# Design review: a nanobody against ribosomal protein bS20

The binder covers a mostly helical face of bS20, a protein of the bacterial small ribosomal subunit. Lysines and arginines on this face surround a patch of leucine and alanine, with a short loop at one edge.

Target sequence: MLRHKAQQKSVRQSAKRHERNVAQKSTAKTAIKKALASLGTDEAQTNFQMAIKSLDKLESHGILHKNTVARKKSRLMARLNKSLQQA

Starting nanobody (VHH): EVQLVESGGGLVQPGGSLRLSCAASGYGFTLYVMGWYRQAPGKGREFVAAITDDGDANYADSVKGRFTISRDNSKNTVYLQMNSLRAEDTAVYYCAAYDADDVLIEYWGQGTQVTVSS

Folding the sequences together gives this model.
């Protein structure tokens, strides 16, 4: 009885985490695409900051490893800086 | 890897129109953010327009209302409809693709010349 209820609660909580993780990955991917599409506009810096925040959320929730997040953030900043220098 | 080939450039009078095409070959076109840039003689390459895979578009202020970017994912092609052309639009127009999975990866076409002259 007690083990069965604990297993059922664990399954429901794992499903909630999965749905949140999928949503956060999708949000981060969308933010990165929006940032890339805004290169050369006044909105680029804001959109890149939003992409960086979305990656930080993936790290804080354990969805992406810290080294992967650090690399993606570094590459985003390098891309933005390259665009600003070409202007 | 993606290869990009622009076409549709030419000589046009002020106030005229041109439609540029950029055919992409290779893997993953629907994952790329696509864009148009241009470079006039003696100037740096400047942003014109960009579009995400689901159709969200952005434009430089200098072309808003005159240029329209669109894409056909089934044909791996991006377009730039240029209306009300002006002499300052004269440039080589380049198609670009950006990989959202690795934002340092970018691909460029060879360019197509657009000349707006009387």
């Amino acid at each position: 009885m007690l083990r069965h209820k604990a297993q059922q609660k664990s399954v429901r909580q794992s499903a909630k985490r999965h749905e949140r993780n999928v949503a956060q990955k999708s949000t981060a991917k969308t933010a990165i695409k929006k940032a890339l599409a805004s290169l050369g506009t006044d909105e680029a810096q804001t959109n890149f900051q939003m992409a960086i925040k979305s990656l930080d959320k993936l790290e804080s929730h354990g969805i992406l490893h810290k080294n992967t997040v650090a690399r993606k953030k570094s590459r985003l900043m390098a891309r933005l800086n390259k665009s600003l220098q070409q202007a | 890897e993606v290869q990009l080939v622009e076409s549709g450039g030419g000589l046009v009078q002020p106030g005229g129109s041109l439609r540029l095409s950029c055919a992409a070959s290779g893997y993953g076109f629907t994952l790329y953010v696509m864009g148009w840039y241009r470079q006039a003689p003696g100037k740096g390459r400047e942003f014109v327009a960009a579009i995400t895979d689901d159709g969200d578009a952005n434009y430089a202020d200098s072309v808003k209302g005159r240029f329209t970017i669109s894409r056909d994912n089934s044909k791996n092609t991006v377009y730039l409809q240029m209306n009300s052309l002006r002499a300052e639009d004269t440039a080589v127009y380049y198609c670009a693709a950006y990989d959202a999975d690795d934002v340092l990866i970018e691909y460029w076409g060879q360019g197509t010349q657009v000349t707006v002259s009387s």

Every structure and binding outcome here comes from computational prediction, not measurement. Residues are numbered sequentially along each chain, not by an antibody scheme.

At the start, the binder's CDR1 and CDR2 meet target K33, L36 and A37, while CDR3 reaches from target K29 across to the helix bearing R75, R79 and K82. Each mutant is made from the best binder so far, the incumbent, and compared with it. Its changes carry forward only if it ranks better.

## CDR3 along the arginine-bearing helix

L104->D replaces a CDR3 leucine that lies against target R75, A78 and R79. The mutant ranks worse. The aspartate forms a salt bridge with R75 but leaves A78 and R79, and binder D102 stops packing against R75. The added charge pair apparently does not repay the lost nonpolar contact.

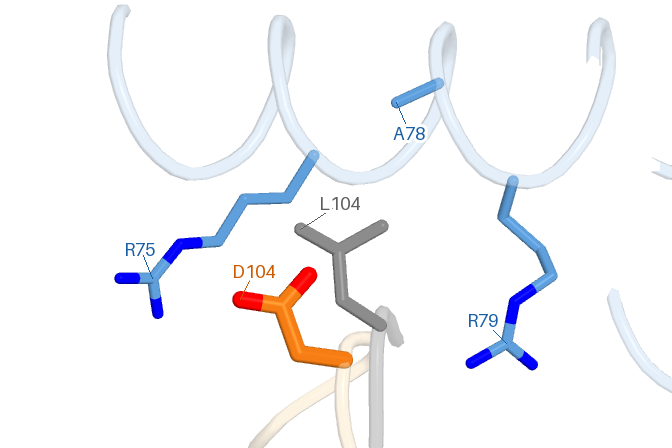
L104->D beside target R75, A78 and R79, with the old side chain in gray, the new in orange and target residues in blue. Throughout, dashed lines are the polar contacts of just the one model drawn; the discussion ignores those that don't recur across predictions.

Binder E106, in CDR3, forms salt bridges with target R79 and K82. With E106->Y, computed binding goes down sharply, and the model finds no reliable placement for the binder. A neutral ring cannot balance those positive charges, which is the likely cost.

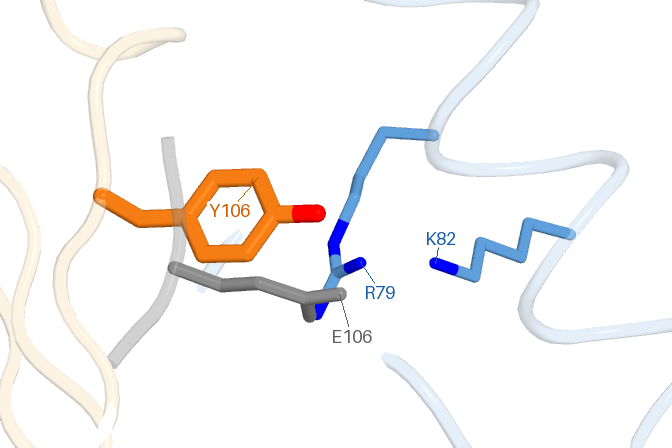
E106->Y with target R79 and K82.

Y98->R, A100->L and E106->L come together in CDR3. Y98 touches target L36 and hydrogen-bonds to R79, A100 rests on target K29 and K33, and E106 pairs with target R79 and K82. This mutant ranks far worse and yields no dependable complex. Adding positive charge while removing an acid plausibly clashes with this basic surface, though no single change is isolated.

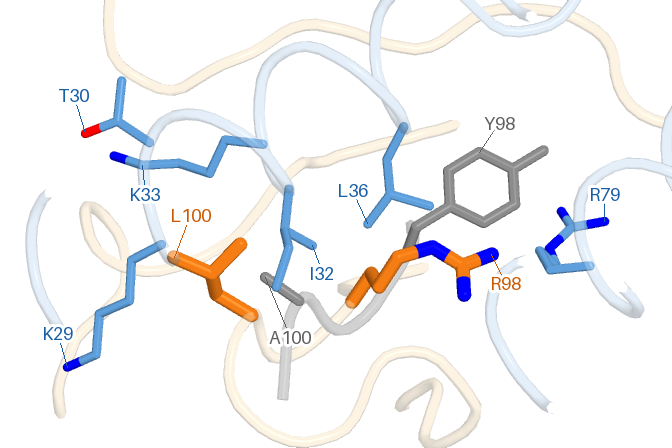
A100->L and Y98->R near target K29, K33, L36 and R79.

Y98->L alone replaces the tyrosine that lies on target L36 and R79 and hydrogen-bonds to the latter. The mutant is predicted to bind more tightly and becomes the incumbent. Leucine keeps L36 and gives up R79, so the contacts do not explain the gain; a smaller aliphatic group may simply fit more easily here.

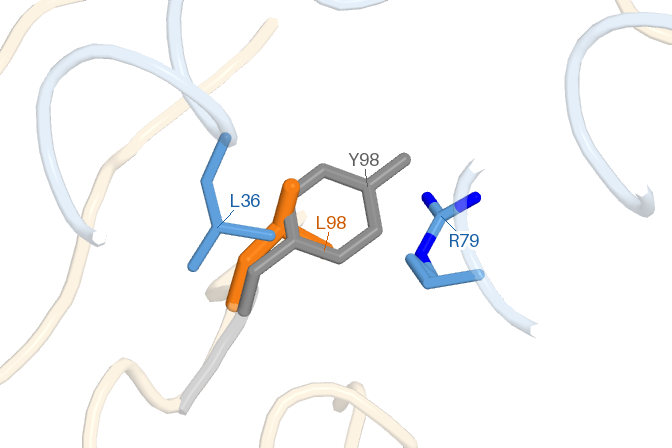
Y98->L with target L36 and R79.

In the incumbent's CDR3, V103 sits among target L36, R75, L76 and R79. V103->W is predicted to diminish binding greatly, and the binder's position becomes uncertain. The indole is probably too large for this niche between the helices.

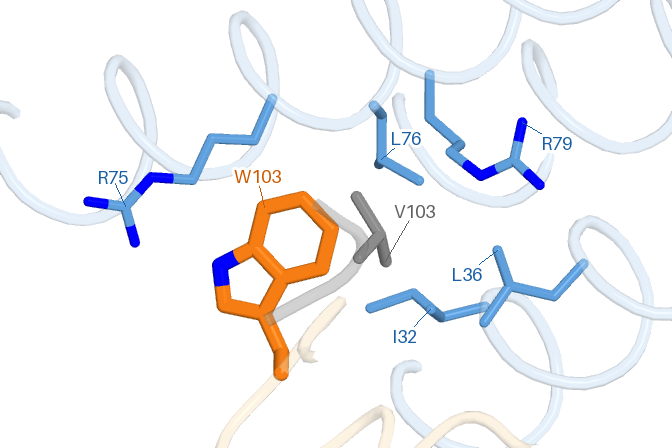
V103->W overlaid on the earlier design's pose, with target I32, L36, R75, L76 and R79.

L104->F puts a ring where the binder's leucine meets target R75, A78 and R79. Computed binding goes down. Phenylalanine holds R75 and A78 but loses R79; binder D102 no longer packs against R75, while framework F47 picks up target T41. Shape seems to matter here as well as hydrophobicity.

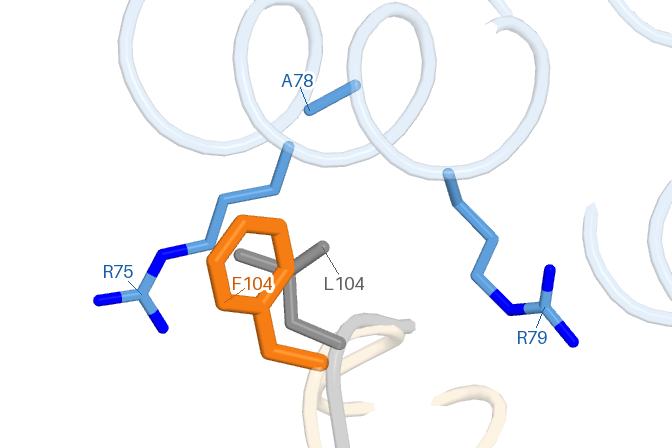
L104->F with target R75, A78 and R79.

## Around target K29 and K33

D53->N neutralizes a CDR2 aspartate that lies against target K33 in a salt bridge. The mutant is predicted to bind more weakly. Asparagine still touches K33 and hydrogen-bonds to it, and since the side chains are similar in size, the missing charge is the likely cause.

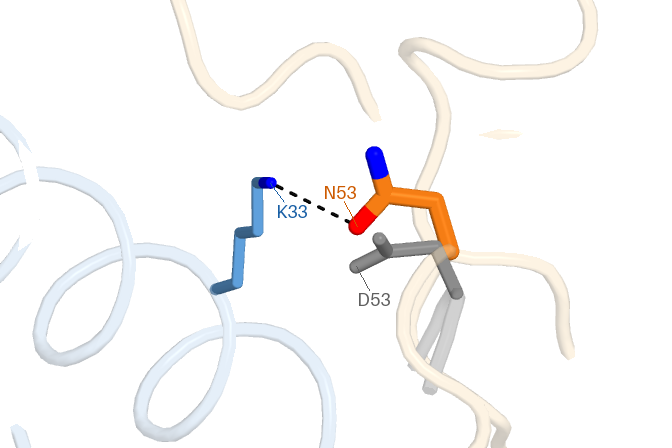
D53->N with target K33.

The next mutant combines L31->F in CDR1 with A100->L and D101->N in CDR3. L31 only grazes target K33, A100 rests on it, and D101 has a salt bridge to target K29 and a backbone hydrogen bond to K72. The combination ranks worse. L100 stays on K33, but F31 and N101 make no lasting contact. Losing the D101 interactions may outweigh a new salt bridge from binder D54 to K33 and added packing by binder F47 and L98, although the changes cannot be separated.

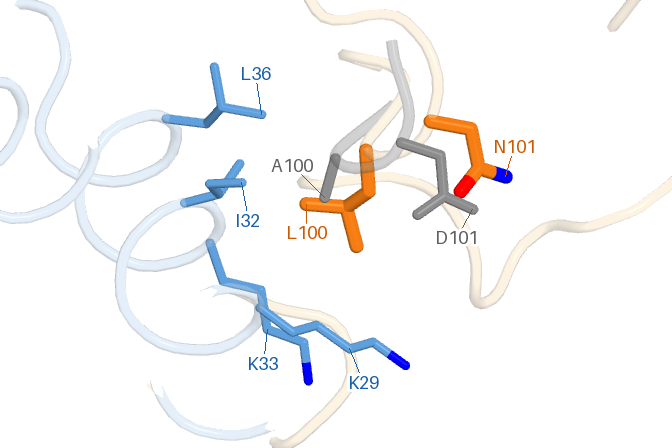
A100->L and D101->N with target K29, I32, K33 and L36.

## The L36 patch and its basic rim

A100->V, V103->P and I105->T all fall in CDR3. A100 touches target K33, V103 sits among target L36, R75, L76 and R79, and I105 has no consistent partner. Computed binding is essentially unchanged, so the incumbent stays. V100 adds target K29, P103 keeps the valine's neighbors and gains a backbone hydrogen bond to R79, and T105 remains uninvolved. Losses may offset these gains: binder V33, L98 and D102 stop packing against target K33, L36 and R75, respectively.

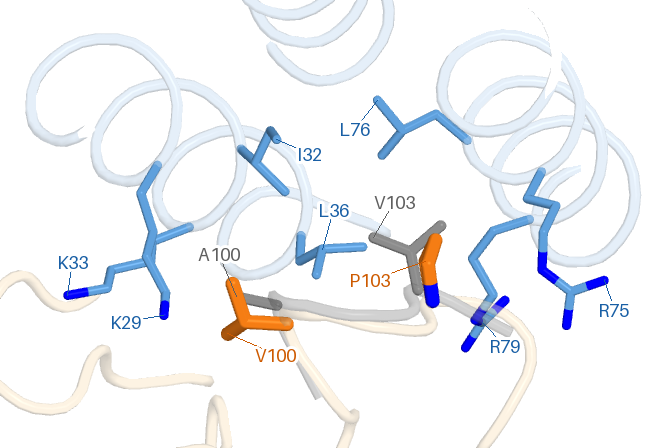
V103->P and A100->V with target K29, K33, L36, R75, L76 and R79.

E106->Y recurs, now in the L98 background, again replacing the acid paired with target R79 and K82. It ranks far worse, with no trustworthy binding geometry. The need for this charge appears to hold with either tyrosine or leucine at binder position 98.

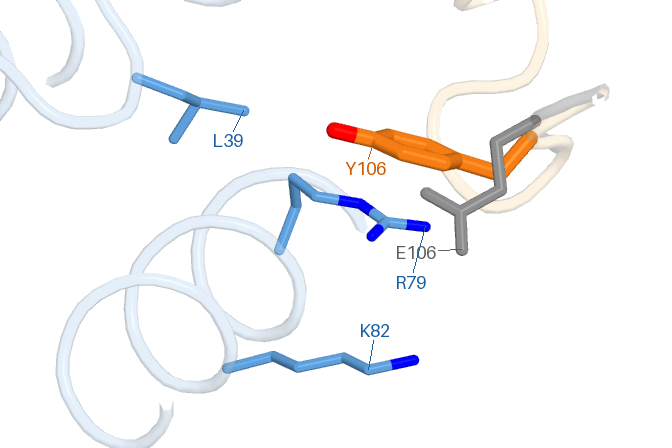
E106->Y with target L39, R79 and K82.

D56->S in CDR2 accompanies A100->F and V103->P. D56 has no regular target contact, A100 meets target K33, and V103 fills the niche by target L36 and L76. Computed binding goes down steeply. S56 stays unengaged, F100 lies on K33, and P103 again hydrogen-bonds to target R79. Binder D101 loses its bridge to target K29, binder L104 leaves target R75, and binder L98 trades L36 for R79. Proline was tolerated earlier, so suspicion falls on the bulky phenylalanine or the lost acid.

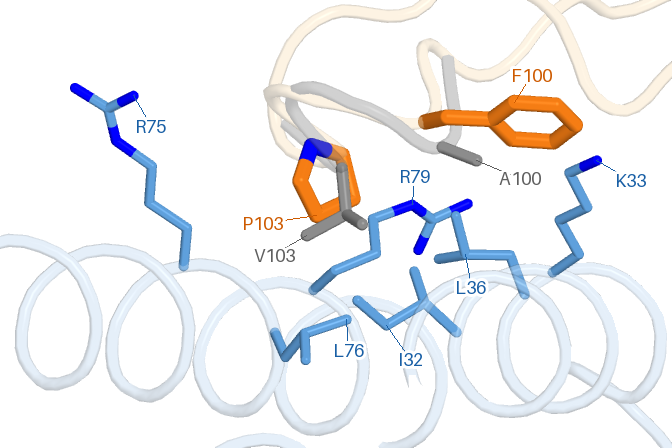
V103->P and A100->F with target K33, L36, R75, L76 and R79.

T30->V and V33->I in CDR1 are joined by E106->Q. Binder T30 brushes target K33, binder V33 covers target K33, L36 and A37, and E106 bridges to target R79 and K82. The mutant is predicted to bind far more weakly, and its contacts cannot be read with confidence. Neutralizing E106 fits the earlier results, but crowding from isoleucine could also contribute.

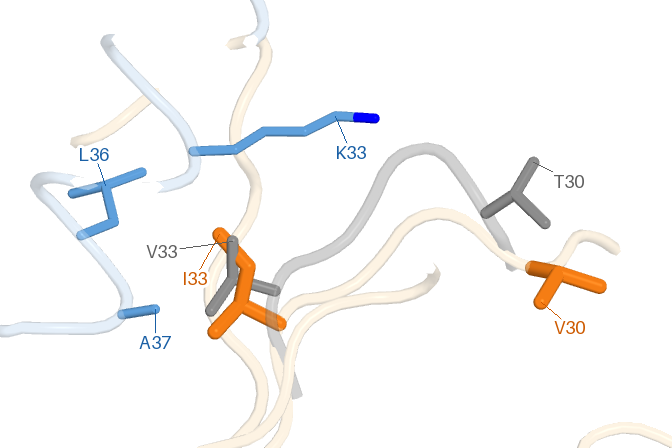
V33->I and T30->V with target K33, L36 and A37.

D99->L, A100->V and V103->P alter CDR3 where D99 skims target L36, A100 touches target K33, and V103 contacts target L36, R75, L76 and R79. Together they are predicted to boost binding, and all pass into the new incumbent. L99 still only skims L36, V100 spans target K29, K33 and L36, and P103 adds its backbone hydrogen bond to R79. Binder L98 now touches both L36 and R79, while binder V33 leaves K33.

The earlier mutant with V100 and P103, which ranked level, differs from this one only at positions 99 and 105. Neither makes much target contact, so an indirect effect on loop shape is plausible.

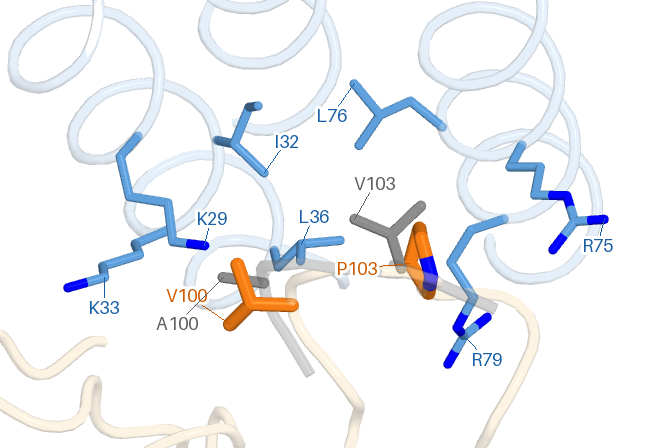
V103->P and A100->V among target K29, K33, L36, R75, L76 and R79.

D101->E lengthens the CDR3 acid that pairs with target K29. The mutant ranks about the same and is not kept. Glutamate bridges to target K72 instead, suggesting that one lysine partner serves about as well as the other.

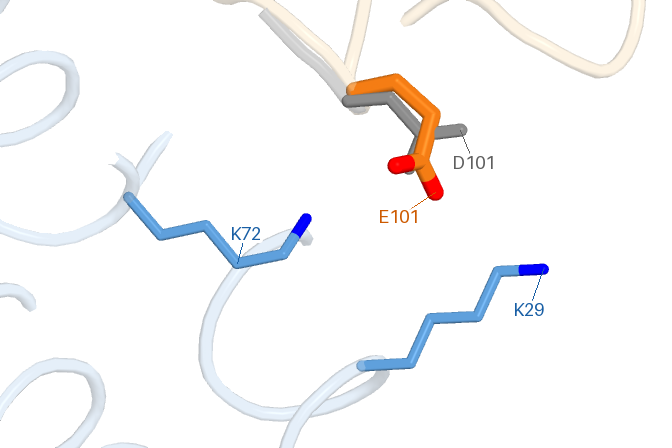
D101->E with target K29 and K72.

L104->Y replaces the binder leucine still lying across target R75, A78 and R79. The change is predicted to diminish binding. Tyrosine touches target A78 and K82 and leaves the arginines. Like aspartate and phenylalanine, it loses R79, which may be why leucine outranks them all.

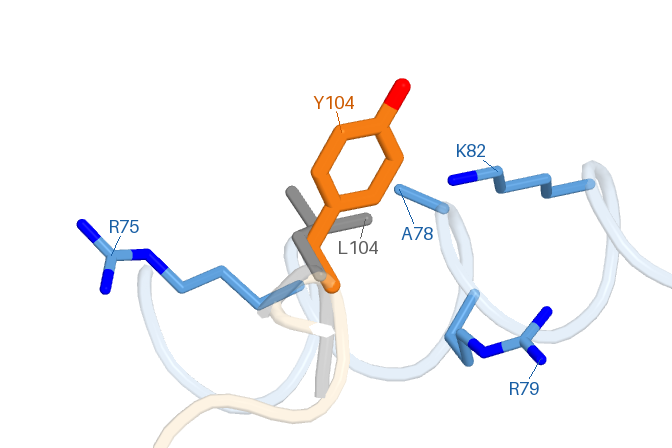
L104->Y with target R75, A78, R79 and K82.

## The stretch from target K33 to A37

V33->L, A50->Y and L98->Y change a residue in each CDR. Binder V33 rests on target L36 and A37, A50 on A37, and L98 on target L36 and R79. Computed binding goes down heavily, and no well-defined complex emerges. Every replacement is larger, so crowding is likely. Y98 was accommodated in the starting design, which points tentatively to the other changes.

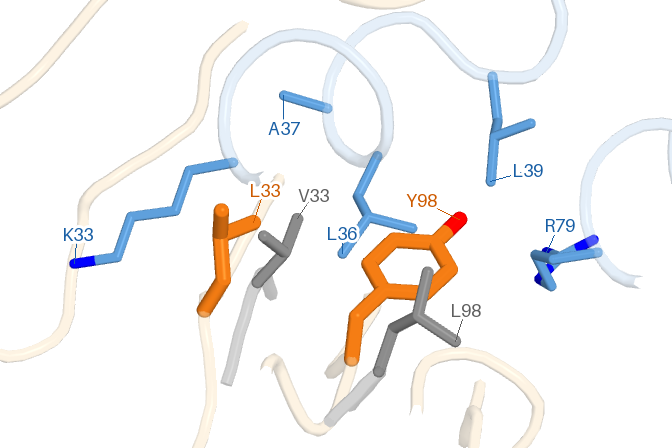
L98->Y and V33->L with target K33, L36, A37 and R79.

A50->K and N58->F in CDR2 come with E106->S. A50 and N58 touch target A37, N58 also hydrogen-bonds to its backbone, and E106 pairs with target R79 and K82. The mutant ranks far worse. K50 hydrogen-bonds to the backbone of target A37 and L39, and F58 spreads over target K34, A37, S38 and E43. However, S106 finds no partner, binder D102 loses its bridge to target R75, and binder L98 leaves R79. The new CDR2 contacts seem unable to compensate for a loosened CDR3 and a more positive binder.

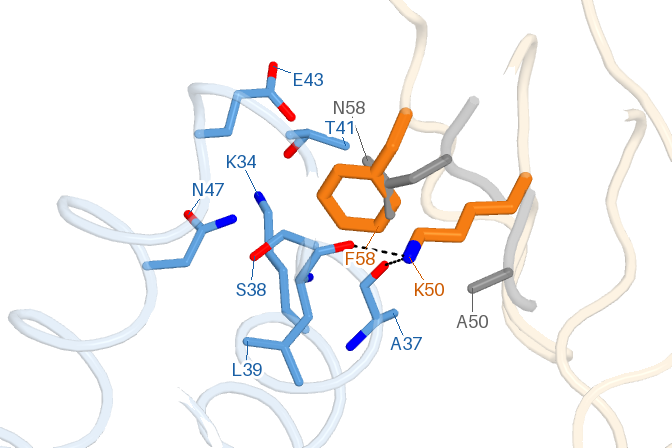
N58->F and A50->K with target K34, A37, S38, L39 and E43.

D53->W exchanges the CDR2 acid paired with target K33 for a large aromatic group. The mutant is predicted to bind much more weakly. Tryptophan makes no stable contact, binder D101 loses its bridge to target K29, and binder L104 slips off target R75. As with asparagine, the lost charge probably matters, and the bulk may also disturb the wider fit.

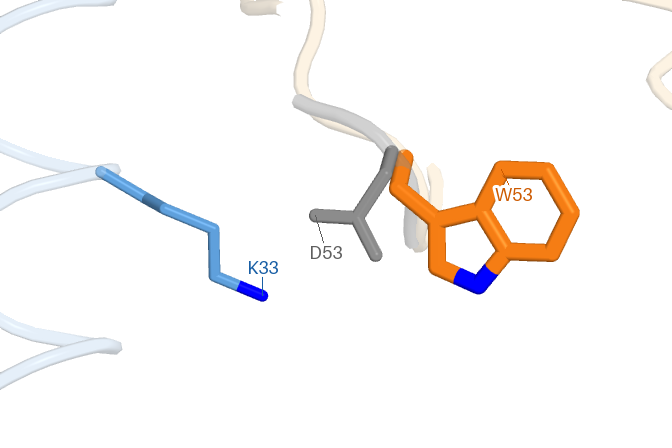
D53->W with target K33.

V33->P changes the CDR1 valine that covers target L36 and A37. It ranks far worse, leaving the binding mode unresolved. Proline lacks a backbone NH and restricts the chain, so it may distort the start of the adjoining strand.

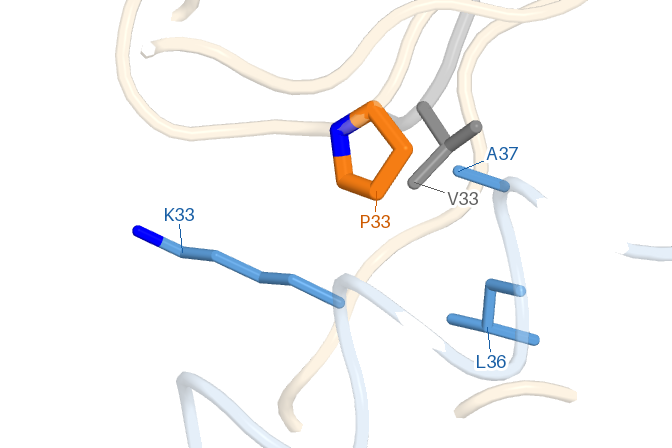
V33->P with target K33, L36 and A37.

## The whole interface

The best design carries Y98->L, D99->L, A100->V and V103->P, all in CDR3. It ranks far better than the start, and its interface is predicted with confidence.

Final sequence: EVQLVESGGGLVQPGGSLRLSCAASGYGFTLYVMGWYRQAPGKGREFVAAITDDGDANYADSVKGRFTISRDNSKNTVYLQMNSLRAEDTAVYYCAALLVDDPLIEYWGQGTQVTVSS

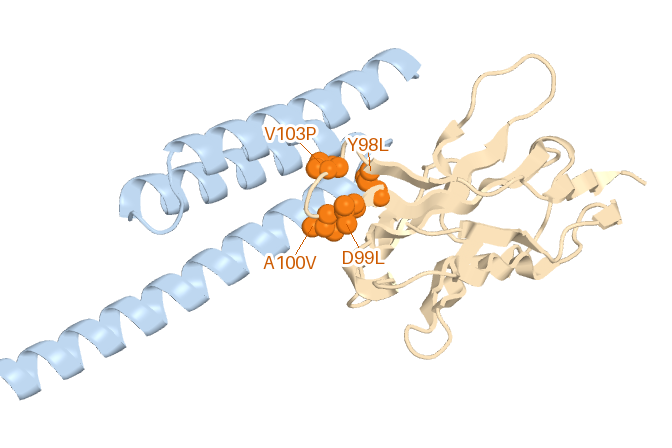
The final complex, with the target in pale blue, the binder in pale orange and side chains that differ from the start as orange spheres.

The predictions favor a compact nonpolar center ringed by acids. On the binder, L98, V100 and P103 gather around target L36, while V33 and A50 cover target A37 and N58 hydrogen-bonds to its backbone. The gain from L98 is shown on its own, whereas L99, V100 and P103 are supported only as a set. At binder position 104, leucine suits target R75, A78 and R79 better than the acid or rings tried.

At the rim, the predictions favor keeping binder E106 against target R79 and K82, and binder D53 against target K33. Binder position 101 accepts either acid, and binder D102 pairs with target R75 but is untested. The changes to avoid are those that remove these charges, put tryptophan at binder position 103 or put proline at 33. Larger residues at binder positions 33 and 50, anything bulkier than valine at 100, and added positive charge also look unfavorable, though that evidence comes only from combined changes.